Q: The target is a bacterial calcium-binding protein: MSRSKRATIDALIAEATVDCYNDSECVTGFYTMLEDNLAVPFRTAVLGVDVTVTGVDLGVDDQITAVCTRDRAKQRVPVLDLPLPTPPPDGVQWIDAYRHWLRGM

The starting binder is a nanobody: EVQLVESGGGLVQPGRSLTLSCAASGFTFDWIAMGWYRQAPGKQRELVAAIFSVWQIPADSVKGRFTISRDNAKNSIYLQMNSLRPEDTALYYCAAKVSSTSADYWGQGTQVTVSS

Here is the predicted structure of the unmutated complex.
Amino acid sequence: MSRSKRATIDALIAEATVDCYNDSECVTGFYTMLEDNLAVPFRTAVLGVDVTVTGVDLGVDDQITAVCTRDRAKQRVPVLDLPLPTPPPDGVQWIDAYRHWLRGM
Amino acid sequence: EVQLVESGGGLVQPGRSLTLSCAASGFTFDWIAMGWYRQAPGKQRELVAAIFSVWQIPADSVKGRFTISRDNAKNSIYLQMNSLRPEDTALYYCAAKVSSTSADYWGQGTQVTVSS
Repeated sequence: MSRSKRATIDALIAEATVDCYNDSECVTGFYTMLEDNLAVPFRTAVLGVDVTVTGVDLGVDDQITAVCTRDRAKQRVPVLDLPLPTPPPDGVQWIDAYRHWLRGM
Repeated sequence: EVQLVESGGGLVQPGRSLTLSCAASGFTFDWIAMGWYRQAPGKQRELVAAIFSVWQIPADSVKGRFTISRDNAKNSIYLQMNSLRPEDTALYYCAAKVSSTSADYWGQGTQVTVSS
């Protein structure tokens, strides 16, 4: 990871976690940034199965999930486990920031 | 650690049926998707069928002949293979995407040979 990319990720973490007093509030901060900035809908594949990602959700267990749809059915995939398409949608930098924040905890 | 163990492969005559099983272990029982893939000599690995929590998705090449099913209590999936043809001959792999990791997991495979 380049020095410029690392500095950018650190800035995103700082922005998402501003005024957080605990981990749950920090996760909510990342959820808010994803809800506001991740460009949906977009297509991706899970184990070779095409799905459409229509949004993100935050559960009572403080897990951020991508809402994956196919036909009339939904399934939630933890956002950090979501395969990303090429090119990725706008806003994936917030997924990267969230991942780095969790590893640094 | 995650382990996938396939079983049920073998030599069968054309037109007959076979059931493959894949047992998963070594995780917290949170899988997102599991599936069957096959690879014949000289060909690329291809999807045969996949299952999500509510989606069962057979590949077009086996639609109507193969059915994927699950037993969540055993963390297992099955592939019912009917009306087998020589072109179904391949090494069949089980694969899983598990919610606690970003990696896909693969089994070692079970051979299915369809011949007279």

Which part of the target are we looking at?

A: The site includes strand residues A45, V46, V49, V51, C68 to R70, A73 to Q75 and V77, loop residues L47, G48 and P83, and the helical D81. Numbering is sequential along each chain, without an antibody scheme. Every structure and binding effect discussed here is computed, not measured.

Q: Trial 1 makes S53→G in the binder's CDR2 and S99→K in CDR3. What happens?

A: Neither serine has contacts to describe, since the starting design has no reliable placement. With both mutations, computed binding goes up sharply, and this design becomes the incumbent, the baseline for further changes. K99 lies against target D81 and forms a salt bridge, while G53 just grazes target Q75. Charge pairing and extra room may both contribute, but their effects cannot be separated.

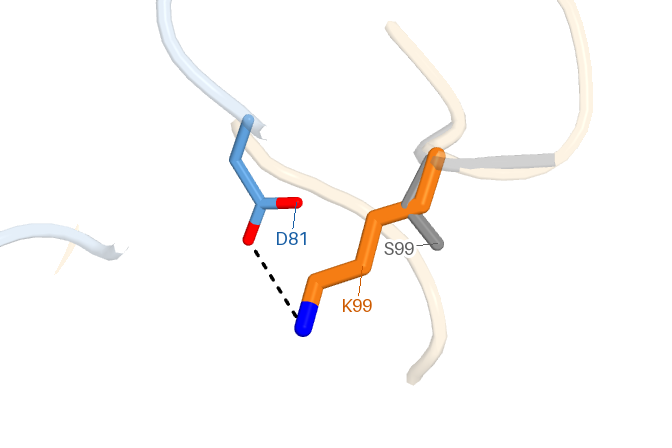
S99→K near target D81, with the old binder laid onto the new pose, the old side chain gray, the new one orange and target residues blue. These views use one predicted model apiece and draw its polar contacts as dashes; the text counts only contacts that most of the models share.

Q: What about trial 2, with I32→Q in CDR1 and W55→Y in CDR2?

A: I32 touches target D81, and W55 spreads across target C68, T69, R70, A73, K74 and Q75. Predicted affinity is much lower, so the incumbent stays. The variant cannot be placed with confidence. Tyrosine may cover that broad surface poorly, though the glutamine could also be responsible.

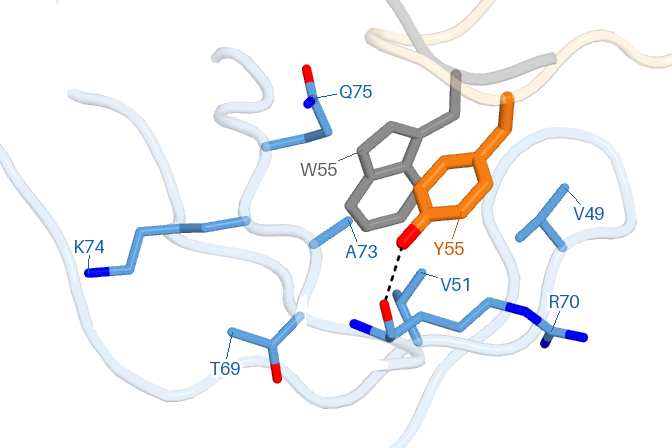
W55→Y with target V49, V51, T69, R70 and A73 to Q75.

Q: Trial 3 shortens a CDR2 side chain with I57→A. How does it fare?

A: I57 rests against target R70. The mutation is expected to hurt and is dropped. A57 touches target V49 instead, and the binder's own L47, F52 and W55 gain contacts. However, binder V54 stops packing against target Q75, and K99 loses its hold on target D81. Those losses probably outweigh the gains.

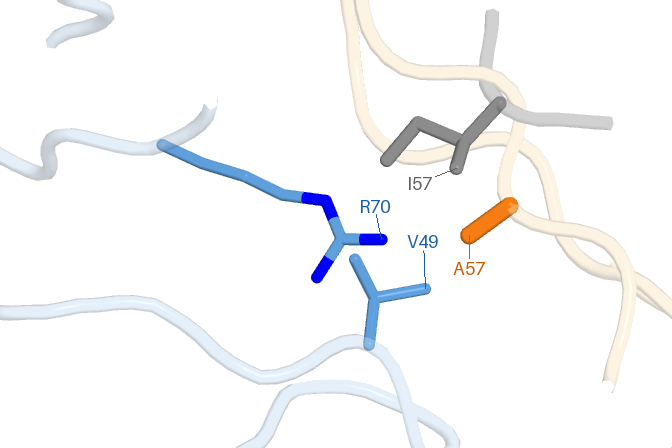
I57→A beside target V49 and R70.

Q: And F52→Y with G53→I, neighbors in CDR2, in trial 4?

A: F52 sits on target V46, V51 and V77 and makes a backbone hydrogen bond to target Q75, which G53 only brushes. Computed binding goes down steeply, and neither mutation is kept. No dependable pose emerges. A hydroxyl among valines could be costly, as could a branched side chain replacing glycine.

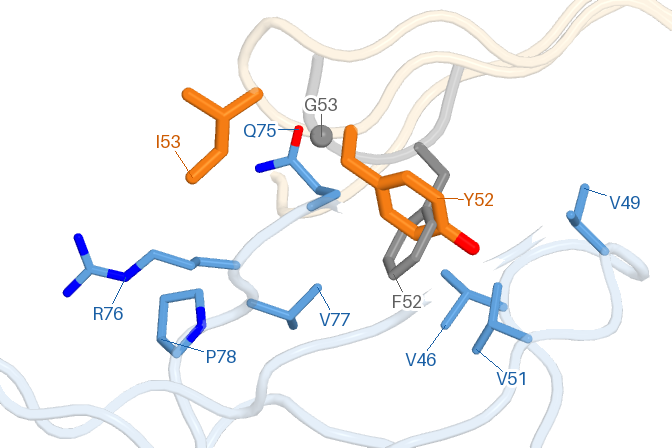
F52→Y and G53→I with target V46, V49, V51 and Q75 to P78.

Q: Trial 5 is I32→R alone. What does a positive charge do there?

A: The isoleucine leans on target D81. Predicted affinity is far lower with arginine, so I32 remains. R32 does form a salt bridge with D81, but binder K99 loses its own, and binder D104 leaves target L47. Despite some added packing elsewhere, the arginine seems merely to displace an existing partner.

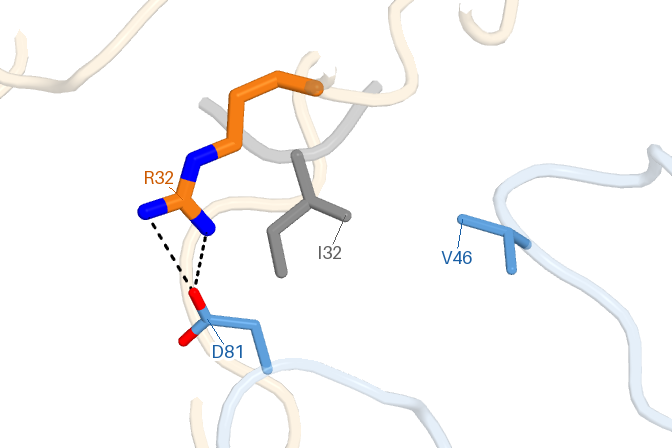
I32→R beside target V46 and D81.

Q: What comes of A96→Q and K97→Y, both in CDR3, in trial 6?

A: A96 scarcely reaches target L47, while K97 lies along target V46, L47 and P83. The pair is expected to hurt badly and is discarded. The binder no longer has a clear placement. Crowding around target L47 is plausible, but neither mutation can be singled out.

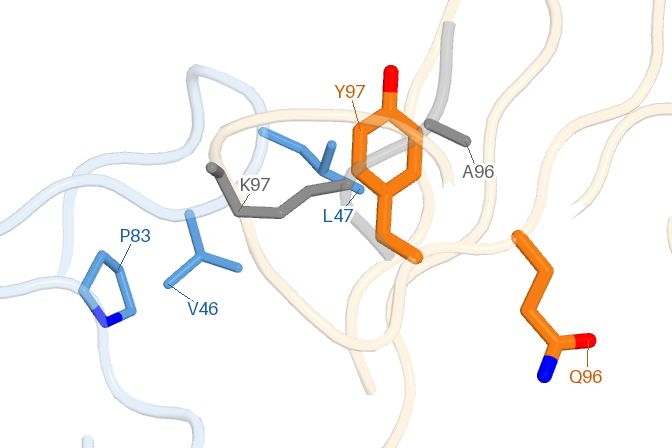
A96→Q and K97→Y with target V46, L47 and P83.

Q: Trial 7 changes only the lysine, K97→Q. What is the result?

A: K97 starts from the same contacts with target V46, L47 and P83. Computed binding goes up, making this the incumbent. Q97 still packs against V46 and L47 and adds hydrogen bonds to the target backbone at A45 and L47. The pose shifts, bringing binder W31 onto target V77, P78 and D81, while binder Y37, F52 and K99 give up some contact. An amide can both donate and accept hydrogen bonds, which likely suits this exposed backbone.

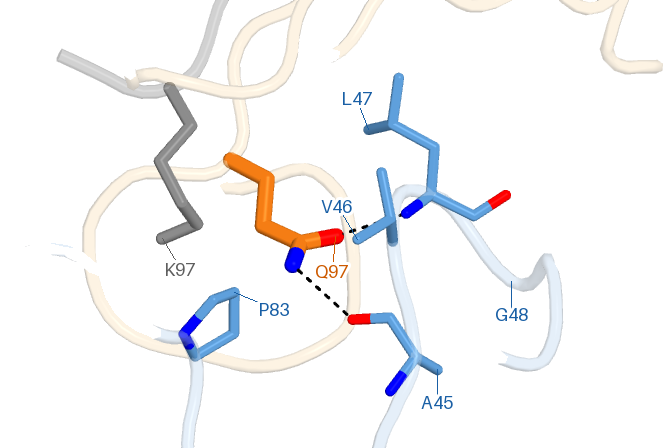
K97→Q with target A45 to G48 and P83.

Q: How does V54→I in CDR2 do in trial 8?

A: V54 touches target Q75 and hydrogen bonds to it through the backbone. Predicted affinity is essentially unchanged, and the incumbent keeps valine. Isoleucine makes the same contacts, so its extra carbon apparently adds nothing useful.

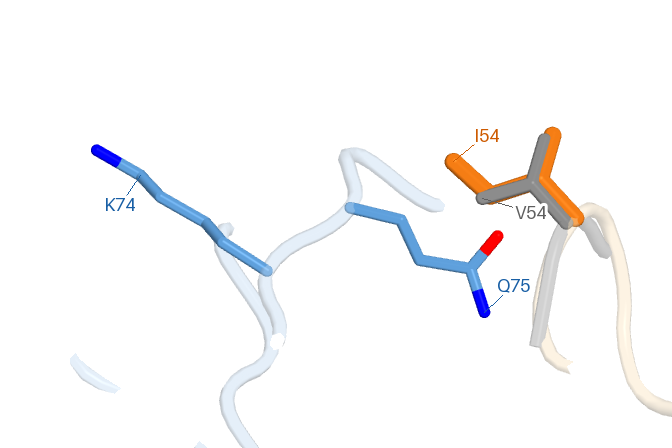
V54→I beside target K74 and Q75.

Q: Trial 9 exchanges one hydrophobic residue for another, F52→L. What follows?

A: In the incumbent, F52 covers target V46 and V77 and has its backbone bond to target Q75. Computed binding goes down a long way, so F52 stays. Leucine retains V46 and the bond but misses V77, and binder W31 and V54 also lose packing. The ring's reach probably helps seat the surrounding loops.

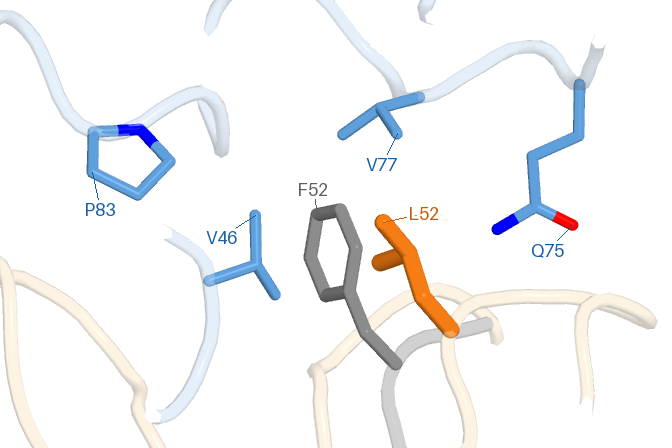
F52→L with target V46, Q75, V77 and P83.

Q: Trial 10 combines I57→M with T101→W in CDR3. How does that compare?

A: I57 now contacts target V49 and R70, and T101 contacts target A45. Predicted affinity is lower, and the pair is set aside. M57 keeps the same partners, W101 meets target T86 in place of A45, and binder F52 gains target P83. These contacts do not clearly explain the decline.

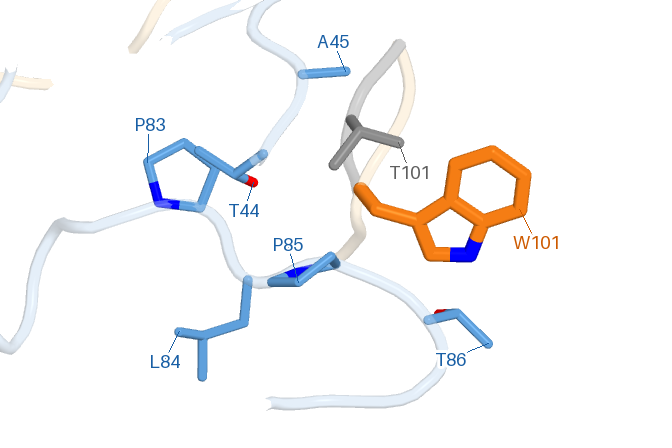
T101→W with target T44, A45 and P83 to T86.

Q: What about adding a hydroxyl in CDR1, with A33→S in trial 11?

A: A33 is tucked against target L47. Serine is expected to hurt, so alanine is retained. S33 only skims target V46 and L47, although binder Y37 and F52 gain contacts. A polar group is probably a poor match for this nonpolar spot.

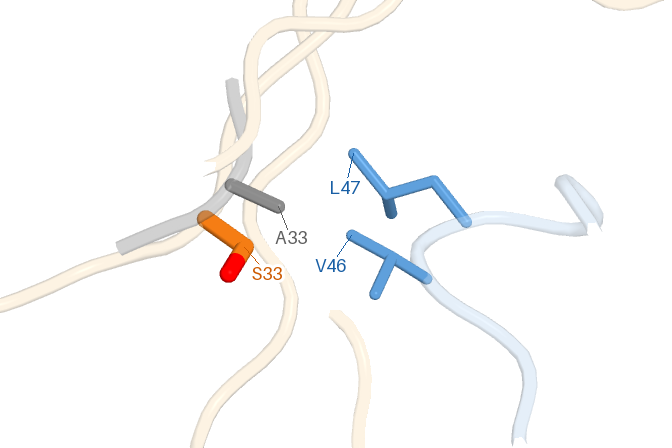
A33→S beside target V46 and L47.

Q: Trial 12 makes W31→K, also in CDR1. Which way does it go?

A: W31 lies over target V77, P78 and D81. With lysine, computed binding goes down heavily, and the incumbent stands. K31 touches only D81, suggesting that a thin, charged chain cannot replace a broad ring over valine and proline.

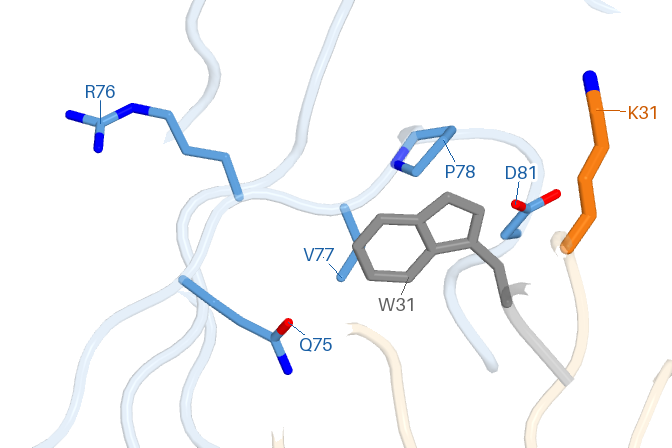
W31→K with target Q75 to P78 and D81.

Q: And I57→Q in trial 13?

A: The isoleucine spans target V49 and R70. Predicted affinity is much lower, so the mutation is rejected. Q57 hydrogen bonds to R70 but gives up the packing. Some contacts form elsewhere, yet binder F52 and Q97 lose their hydrogen bonds to target Q75 and A45, respectively. Taken with the alanine result, this suggests position 57 needs nonpolar bulk.

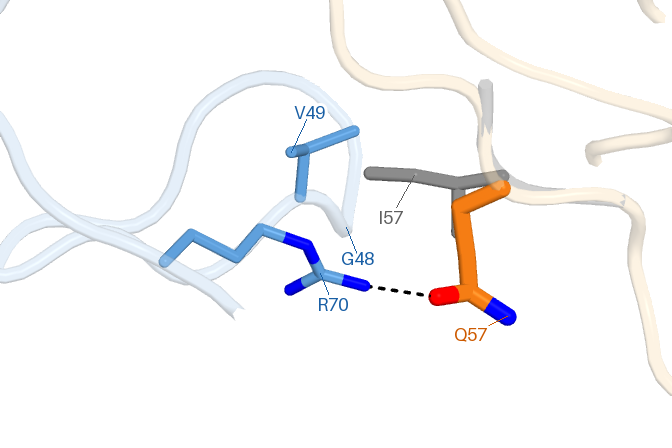
I57→Q with target G48, V49 and R70, the old binder laid onto the new pose.

Q: Trial 14 is G53→N. What does a side chain do here?

A: G53 has only glancing contact with target Q75. Asparagine is expected to hurt greatly, and glycine stays. N53 makes a hydrogen bond to Q75, but binder V54 loses its backbone bond to that residue. Glycine may permit a close approach or loop shape that the backbone bond needs.

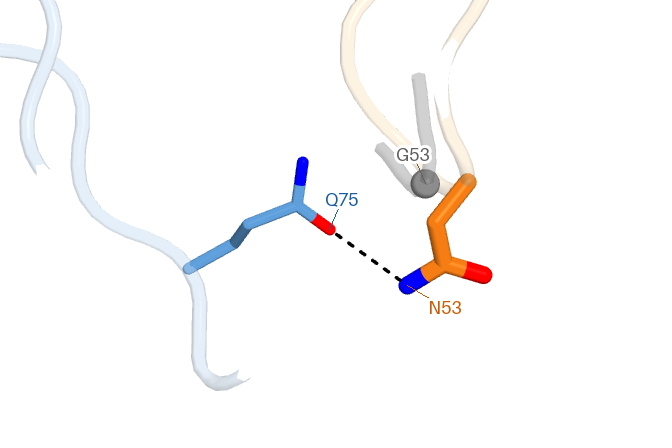
G53→N beside target Q75.

Q: What is the effect of A103→P in CDR3, in trial 15?

A: A103 hardly touches target L47. Computed binding goes down, leaving the incumbent in place. Proline packs against L47, but binder T101 comes away from target A45. Its rigid ring may bend the loop unfavorably.

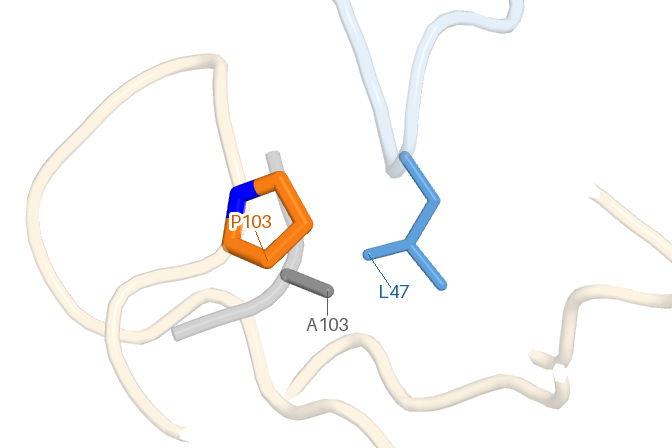
A103→P beside target L47.

Q: Trial 16 puts a leucine into CDR1 with G35→L. How does it turn out?

A: G35 is only just in reach of target L47. Predicted affinity is far lower, and glycine is kept. The variant has no trustworthy pose, perhaps because the new side chain fills space that target L47 needs.

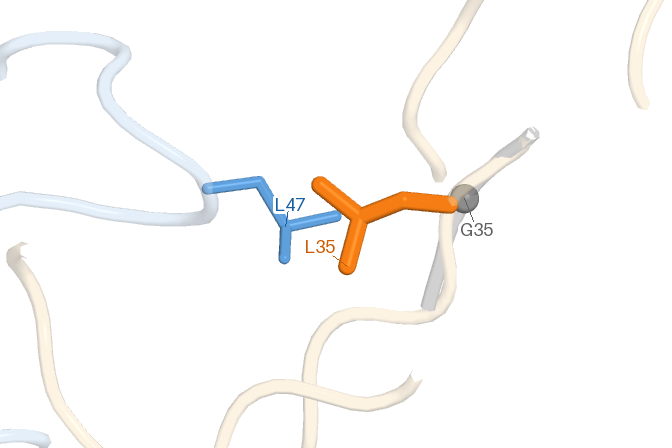
G35→L beside target L47, with the variant laid onto the earlier design's pose.

Q: In trial 17, CDR3 gets D104→F. What happens?

A: D104 has no consistent target contact in the incumbent. The mutation is expected to help and is carried forward. F104 settles against target L47, and the pose shifts. Binder I32 gains target V46 and D81, binder Y37 regains a hydrogen bond to the target L47 backbone, and binder W31 leaves target V77, P78 and D81. The likely benefit is a nonpolar ring covering the leucine, which aspartate does poorly.

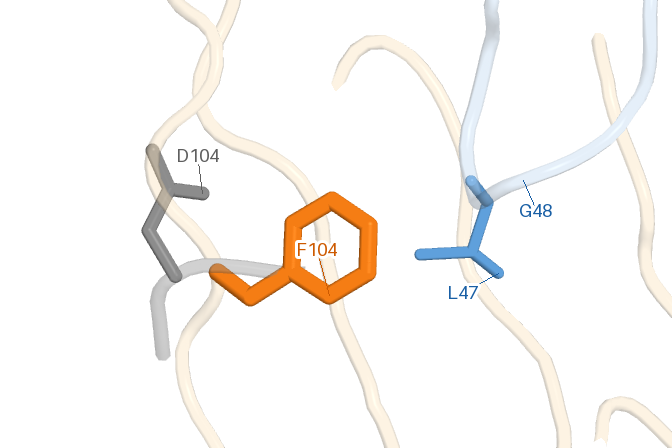
D104→F with target L47 and G48.

Q: Which design is best overall?

A: The one carrying S53→G, K97→Q, S99→K and D104→F, which has a confidently modelled interface and far higher predicted affinity than the start: EVQLVESGGGLVQPGRSLTLSCAASGFTFDWIAMGWYRQAPGKQRELVAAIFGVWQIPADSVKGRFTISRDNAKNSIYLQMNSLRPEDTALYYCAAQVKSTSAFYWGQGTQVTVSS

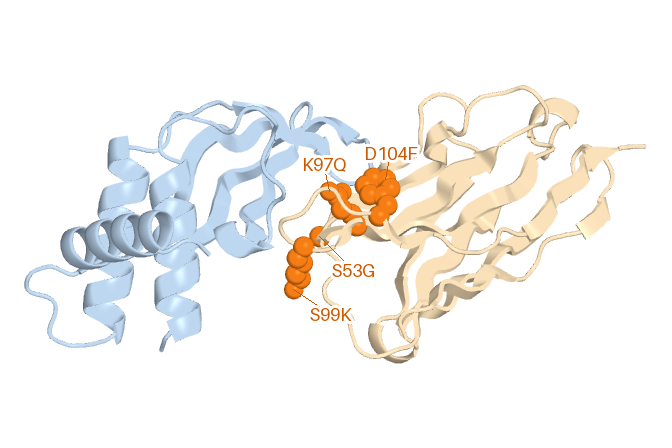
The whole final complex, with the target pale blue, the binder pale orange and side chains that differ from the start as orange spheres.

Q: So what does this target want from a binder?

A: The predictions favor a nonpolar pocket around target L47, lined by binder A50 and F104, with binder Q97 and Y37 hydrogen bonding to that leucine's backbone. In CDR2, they favor aromatic F52 over the target's valines, broad W55 across the strands from target C68 to Q75, and hydrophobic I57 against target V49 and R70. Glycine at binder position 53 appears to preserve backbone bonding to target Q75, while position 54 accepts valine or isoleucine. Target D81 pairs with binder K99, supported by packing from I32 and a backbone bond from S100.

They disfavor bulk at binder positions 35 and 53, polar replacements at 33 and 57, leucine at 52, proline at 103 and a competing positive charge at 32. Tryptophan is also preferred to lysine at 31, though that comparison comes from an earlier pose. A new hydrogen bond or salt bridge is not expected to help here when it displaces one already in place.